# A helical minibinder against 2-C-methyl-D-erythritol 4-phosphate cytidylyltransferase

The surface this binder covers is formed by two helices and a short loop, where hydrophobic side chains lie among acidic and basic ones. It belongs to the bacterial enzyme 2-C-methyl-D-erythritol 4-phosphate cytidylyltransferase. All structures and binding outcomes described here are predictions, with no experimental measurements behind them.

Target sequence: MNTSVVIVCAGNSTRMGGVNKILLPLGERKVIGVTMQAFEKCESVAEIIIVCREADMPAIKEEAEKAGITKLKTCVTGGATRQESVINGIRQISKETELIAVHDGARPLVKPEHIEKVIKDAKVFGGATLGVPVKDTIKTVDDGLIADTPPRNKLYITQTPQIFKRSLYFEGIDFALEHGLDFTDDCQLVEAIGGKVAMTVGDYTNIKITTPEDIAIAEILLKQ

Starting binder, 63 residues in three helices: MTFAQLVDLMDEHGPGYEDGSEPFEELFEAYLDLYRRSKLTRAQLRRRFRRFAKFFREYLRNR

A model of the two together, with the target as the first chain:
Amino acid sequence: MNTSVVIVCAGNSTRMGGVNKILLPLGERKVIGVTMQAFEKCESVAEIIIVCREADMPAIKEEAEKAGITKLKTCVTGGATRQESVINGIRQISKETELIAVHDGARPLVKPEHIEKVIKDAKVFGGATLGVPVKDTIKTVDDGLIADTPPRNKLYITQTPQIFKRSLYFEGIDFALEHGLDFTDDCQLVEAIGGKVAMTVGDYTNIKITTPEDIAIAEILLKQ
Amino acid sequence: MTFAQLVDLMDEHGPGYEDGSEPFEELFEAYLDLYRRSKLTRAQLRRRFRRFAKFFREYLRNR
Repeated sequence: MNTSVVIVCAGNSTRMGGVNKILLPLGERKVIGVTMQAFEKCESVAEIIIVCREADMPAIKEEAEKAGITKLKTCVTGGATRQESVINGIRQISKETELIAVHDGARPLVKPEHIEKVIKDAKVFGGATLGVPVKDTIKTVDDGLIADTPPRNKLYITQTPQIFKRSLYFEGIDFALEHGLDFTDDCQLVEAIGGKVAMTVGDYTNIKITTPEDIAIAEILLKQ
Repeated sequence: MTFAQLVDLMDEHGPGYEDGSEPFEELFEAYLDLYRRSKLTRAQLRRRFRRFAKFFREYLRNR
């Protein structure tokens, strides 16, 4: 029970009809409720920290209560960027935390067994991310022309949670503060300081809800 | 020394290490040792450490 999870719900979910998508219905809950339940079920997860807009905090806290969430420690406001939002959440993790997990609030379908698998890999390697192999051929493109076709069997789509030893993540923060960096995920932060990040294979149902169509897809996947 | 050992030392000191204080200087010497092979100057490393120490003090106050 040594993992703290920071769930990012700020800046990523602005306009599905003016409503934060993490508060939209999914199954018998709201998106964020299903997300929190996945981490609640993990014995290795000690606490949940939500990073969100101030206006959403009452609804998120109400949803946590209705969803039976006992591990919600606090909600904090996000920053101007995803990285600032993550750092705001990181400031709330307990002294006893060994591992920091960072997760997209809009990924409600992540499975508890996959979360535990990423935790296990992060303990061994220092860092790990959930992900899946690409299915399609990927091309690099320069000025509208195909430049290269990387070997598909070496390519993965990253998902979340992305999980790191606390000190390794803090070393990444030290590096980022000096360089003013704007990484697209937390793996890049750890890569930048030479840290090892394992790829933990999950499944393709761990989608990120970004459009209204994704809600309908998530409803179907939830029933599987 | 490892970065993890630096973090442990900073945890032990608590938030009382302001720039120029004795605890800050002790932690900074540990930071310098950690980055002995860096091409950065002592002044550059002090500026870098000052930023990280500020982040860490905020963490200690909020956790």

On the target, one helix carries I87 and R91 and leads into the loop of I93, S94 and K95. The other presents R166, S167, F170, E171, D174 and E178. Each variant is made from the best design so far and compared with it.

## 1. R63→Q

R63→Q, at the binder's C-terminus, makes the modelled interaction stronger. The arginine makes a backbone hydrogen bond with target R91, but holds its positive charge near target K95 and R166. Glutamine instead hydrogen-bonds to the backbone of target I93 and K95, while binder Y59 and N62 gain hydrogen bonds to the target backbone. Less repulsion and a better fit to the loop probably both help. Q63 is carried forward.

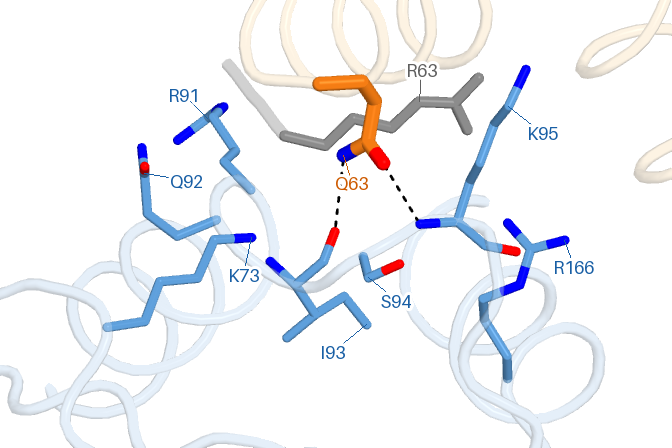
R63→Q beside target R91, I93, S94, K95 and R166, with the old side chain gray, the new one orange and target residues blue. These views use one predicted model apiece and draw its polar contacts as dashes; the text follows the consensus of the predictions, so the two can differ.

## 2. Y31→I

With Y31→I in binder helix 2, the modelled interaction becomes much weaker. Tyrosine rests against target D174 and hydrogen-bonds to it, whereas isoleucine has neither the reach nor the hydroxyl. The variant cannot be placed reliably on the target, so this explanation rests on the old contacts. Y31 stays.

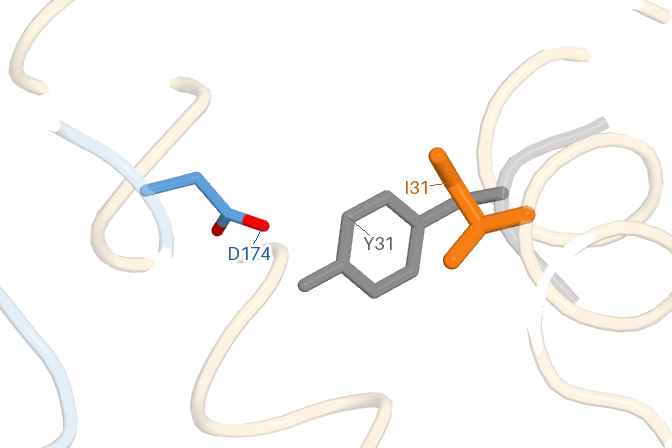
Y31→I near target D174, with the variant laid onto the earlier design's pose.

## 3. R48→F and F56→Q

Together, R48→F and F56→Q in helix 3 greatly weaken the modelled interaction and are dropped. Binder R48 forms a salt bridge with target D174, and binder F56 lies against target F170. The mutations remove a complementary charge and a hydrophobic partner at once, leaving no dependable binding geometry. Their separate costs are unknown.

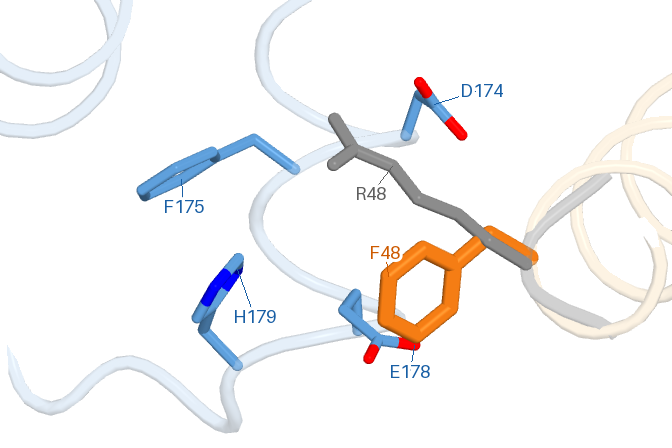
R48→F superimposed on the earlier pose, with target D174, F175, E178 and H179.

## 4. Y35→V

The modelled interaction is far weaker after Y35→V in helix 2. The tyrosine hydrogen-bonds to target D174; with valine, the binder's placement becomes uncertain. A short, branched side chain probably fills the ring's space poorly, and valine is also less suited to a helix. Y35 is retained.

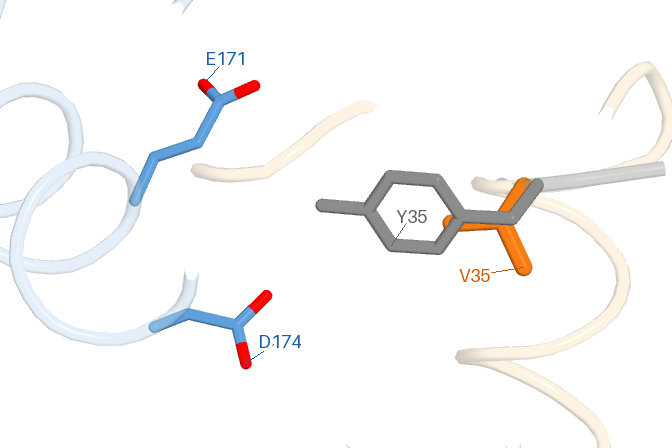
Y35→V overlaid on the earlier pose, near target E171 and D174.

## 5. Y35→E

At the same position, Y35→E also leaves the modelled interaction much weaker and is set aside. No reliable complex emerges. Glutamate replaces a neutral ring that donates a hydrogen bond to target D174 with a negative charge, which D174 and nearby E171 would be expected to repel.

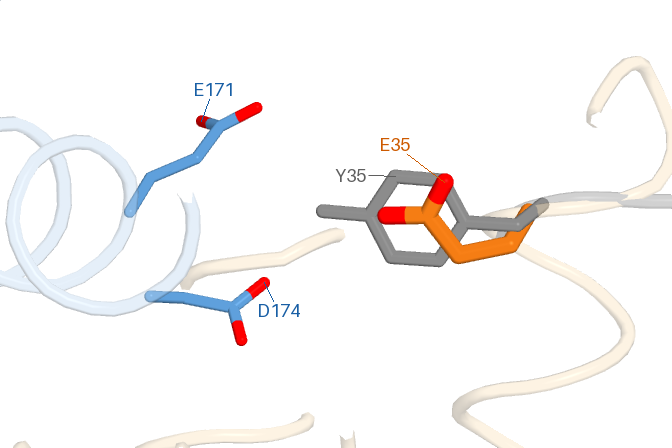
Y35→E placed on the earlier pose, beside target E171 and D174.

## 6. Y59→F

Y59→F in helix 3 weakens the modelled interaction. The ring still nestles among target R91, I93, K95 and F170, but the hydrogen bonds to the target's loop backbone and R166 disappear. Binder D11 also shifts its salt bridge from target R166 to K95. Since the mutation removes only a hydroxyl, that group's polar contacts appear to matter beyond the packing of the ring. Tyrosine stays.

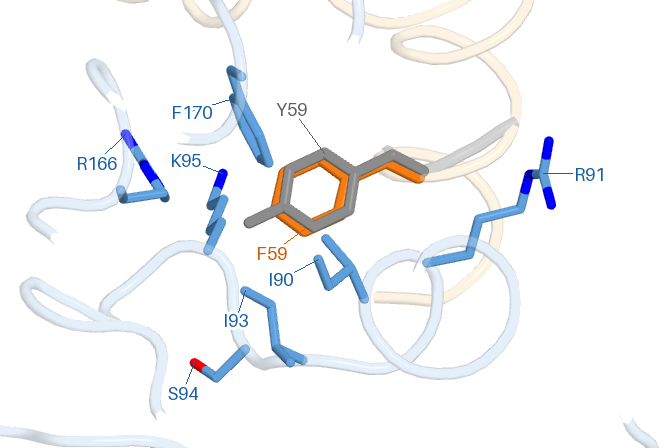
Y59→F among target R91, I93, S94, K95, R166 and F170.

## 7. V7→A

A weaker modelled interaction follows V7→A in helix 1. Valine sits against target S167 and F170, while alanine only grazes R166. Binder Y59 also loses its hydrogen bond to the backbone of target I93. A methyl group seems too small to fill this part of the interface, and the mutation is not kept.

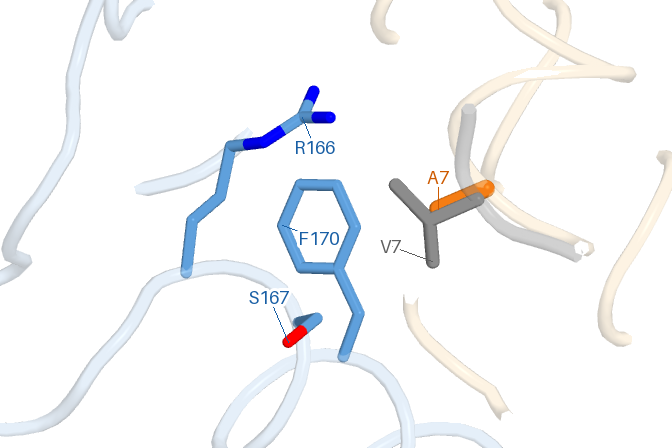
V7→A with target R166, S167 and F170.

## 8. D11→E and Y35→H

Combining D11→E in helix 1 with Y35→H leaves the modelled interaction about as strong as before. Binder E11 preserves the salt bridge to target R166, while H35 merely brushes target D174, without the tyrosine's hydrogen bond. Set beside valine and glutamate, histidine suggests that a largely neutral aromatic ring can suffice at position 35, although this pair alone cannot exclude compensation by E11. Neither mutation is adopted.

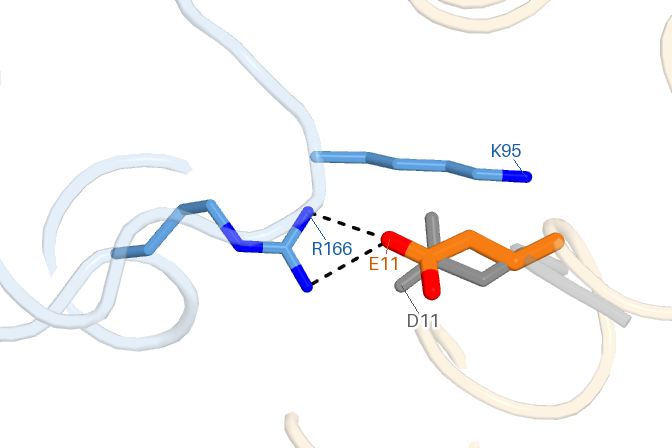
D11→E near target K95 and R166.

## 9. F55→I

F55→I in helix 3 sharply weakens the modelled interaction. Phenylalanine spans both target helices, touching I87 and R91 on one and F170 and I173 on the other. The isoleucine variant has no trustworthy placement, plausibly because a smaller, branched side chain cannot cover this broad patch despite being hydrophobic. F55 remains.

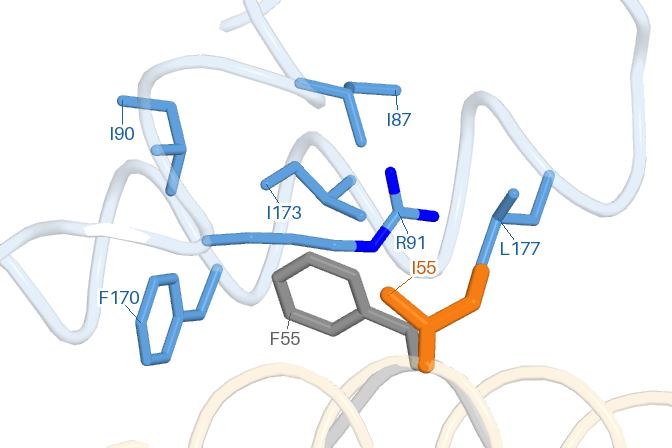
F55→I laid onto the earlier pose, among target I87, I90, R91, F170, I173 and L177.

## 10. D11→E

On its own, D11→E makes no appreciable difference to the modelled interaction. Either acid pairs with target R166, and small packing changes elsewhere go in both directions. This makes it less likely that E11 masks a large penalty from H35 in variant 8. The best design so far keeps D11.

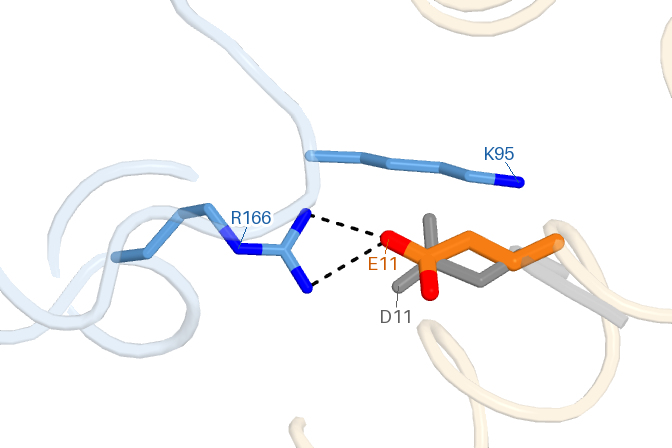
The single mutation D11→E, with target K95 and R166.

## 11. V7→W and Y59→Q

The modelled interaction gets much weaker when V7→W accompanies Y59→Q, and both are discarded. No clear bound arrangement is predicted. Tryptophan may crowd the space valine occupies beside target S167 and F170, while glutamine gives up the ring that lies between the target's loop and F170. Either or both could be responsible.

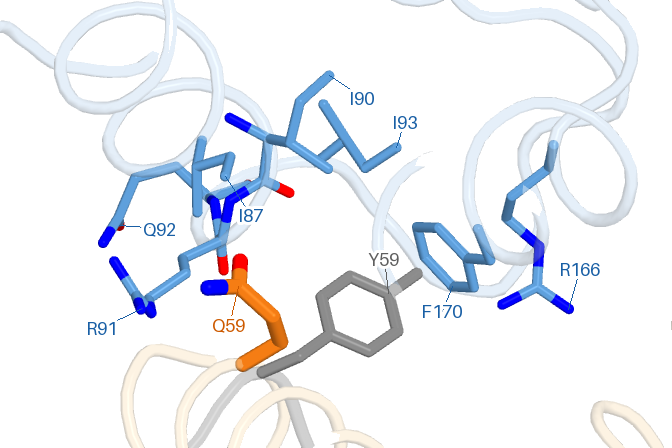
Y59→Q superimposed on the earlier pose, near target I90, R91, I93, R166 and F170.

## 12. E58→L

After E58→L in helix 3, the modelled interaction is essentially unchanged. The salt bridge to target R91 gives way to a marginal contact, while binder R47 gains a salt bridge with target E178. The original pairing may contribute little, or the new one may offset its loss. E58 stays.

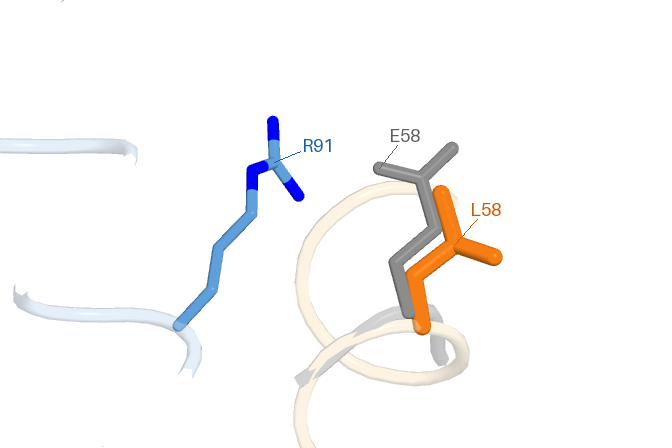
E58→L beside target R91.

## 13. F52→I and E58→T

F52→I with E58→T, both in helix 3, gives a weaker modelled interaction and is not carried forward. Isoleucine keeps the phenylalanine's contact with target D174 but loses F170. Threonine touches target R91 without forming a salt bridge. Because leucine is tolerated at position 58, lost aromatic packing at 52 is the likelier cause, though no variant isolates it.

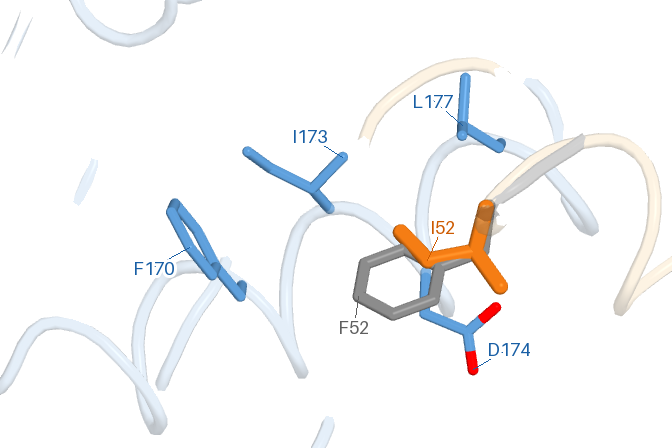
F52→I with target F170, I173, D174 and L177.

## 14. V7→L

V7→L strengthens the modelled interaction. Leucine meets the same target residues as valine, S167 and F170. Elsewhere, binder D11 switches from target R166 to K95, and binder R48 adds packing against target D174. Given the result with alanine, leucine probably fills the space more fully, and its preference for helices may also help. This variant becomes the best design so far.

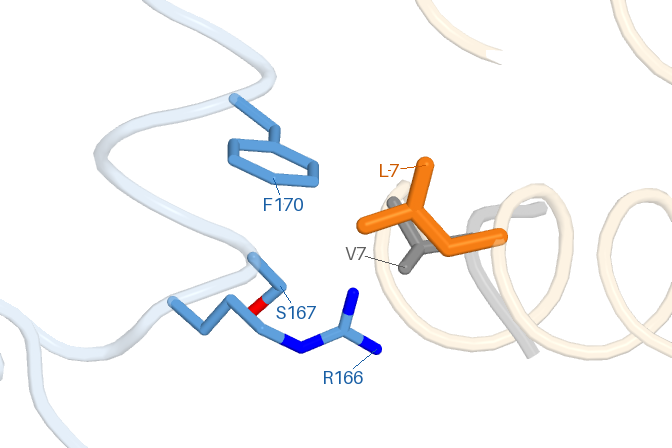
V7→L beside target R166, S167 and F170.

## 15. Y35→R and Q63→M

Pairing Y35→R with Q63→M makes the modelled interaction far weaker. Arginine trades the tyrosine's hydrogen bond for salt bridges with target E171 and D174. Methionine still lies against target S94 and K95 but loses glutamine's hydrogen bonds to the loop, and binder N62 loses its bond to the backbone of target R91. The new charge pairs apparently cannot make up for the missing ring, the lost hydrogen bonds, or both. Neither mutation is kept.

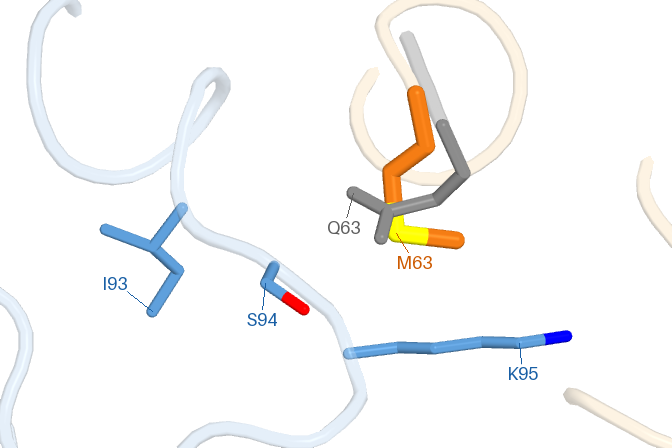
Q63→M against target I93, S94 and K95.

## 16. L60→Q

The modelled interaction holds steady with L60→Q, near the end of helix 3. Leucine only skims target K95, and glutamine makes no lasting contact, as befits a peripheral position. Binder D11 returns from target K95 to R166 without evident consequence. L60 is retained.

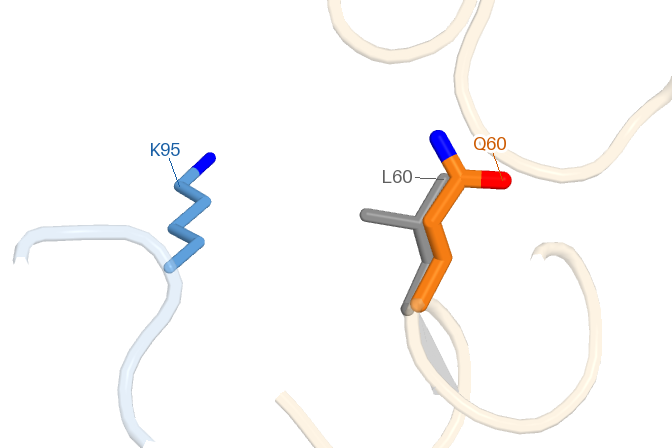
L60→Q near target K95.

## 17. F3→V

With F3→V in helix 1, the modelled interaction gets weaker. Phenylalanine covers target F170, E171 and D174, whereas valine reaches only S167 and E171. Withdrawal from the hydrophobic face of F170 is a plausible cause, and F3 stays.

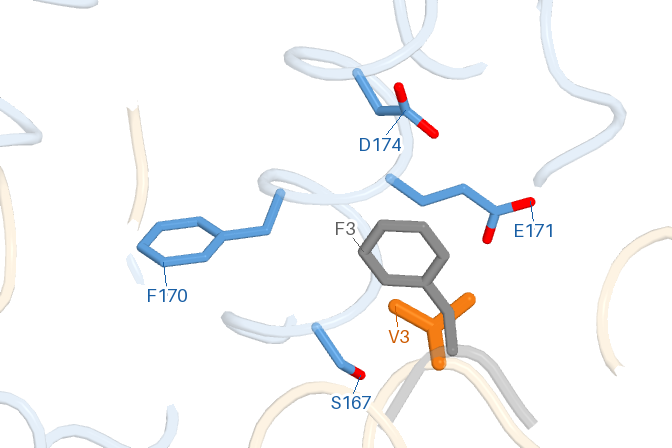
F3→V with target S167, F170, E171 and D174.

## 18. H13→A and R51→K

H13→A in helix 1 and R51→K in helix 3 together yield a stronger modelled interaction, and both are kept. Lysine preserves arginine's salt bridge with target E178 and adds packing against L177. Position 13 has no persistent target contact before or after, although alanine might stabilize the binder's helix. The gain cannot be assigned to either mutation alone.

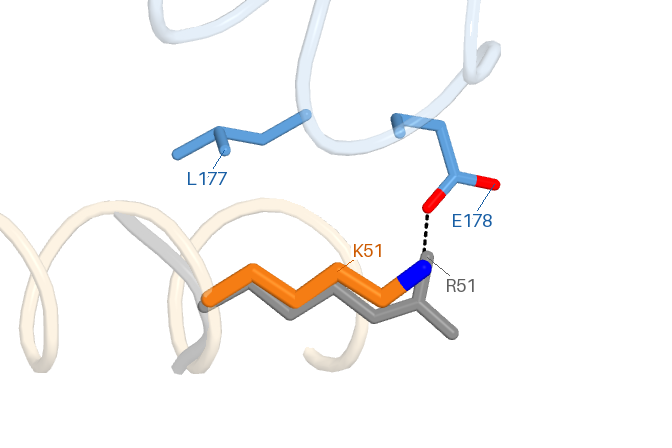
R51→K beside target L177 and E178.

## The final design and what the target favors

The best design overall is variant 18, which carries V7→L, H13→A, R51→K and R63→Q. Its modelled interaction is much stronger than that of the starting binder, and its interface is predicted with confidence.

Final sequence: MTFAQLLDLMDEAGPGYEDGSEPFEELFEAYLDLYRRSKLTRAQLRRRFRKFAKFFREYLRNQ

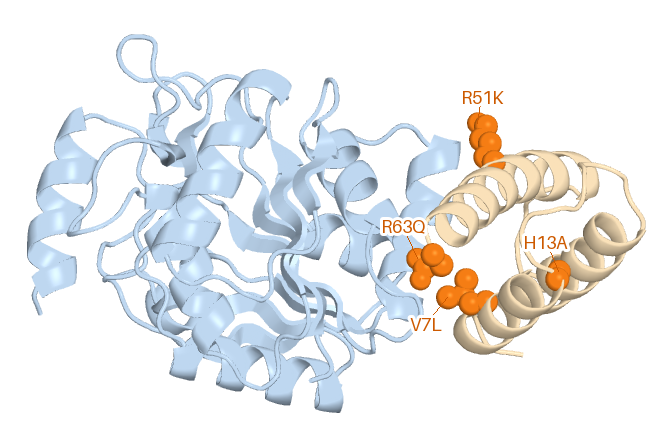
The whole final complex, with the target pale blue, the binder pale orange and the side chains that differ from the start as orange spheres.

The predictions favor a hydrophobic cluster around target F170, supplied by binder F3, L7, F52, F55, F56 and Y59. Phenylalanine does better than the branched replacements tried at positions 3 and 55, while the evidence for 52 and 56 comes only from paired mutations. At position 7, leucine is preferred to valine, and valine to alanine.

Polar contacts flank this cluster. Near target D174, the models favor tyrosine at binder position 31 and an aromatic ring at 35, with positive side chains at 48 and 51 facing target D174 and E178. At the target's loop, they favor neutral groups that hydrogen-bond to the backbone, namely the hydroxyl of binder Y59 and the amide of Q63. Binder positions 11, 58 and 60 tolerate the single mutations tried.

The predictions argue against shrinking the side chains around target F170, placing an acid at binder position 35, or putting a positive charge at position 63, close to target K95 and R166. They also give no reason to trade aromatic rings and hydrogen bonds to the loop for extra salt bridges.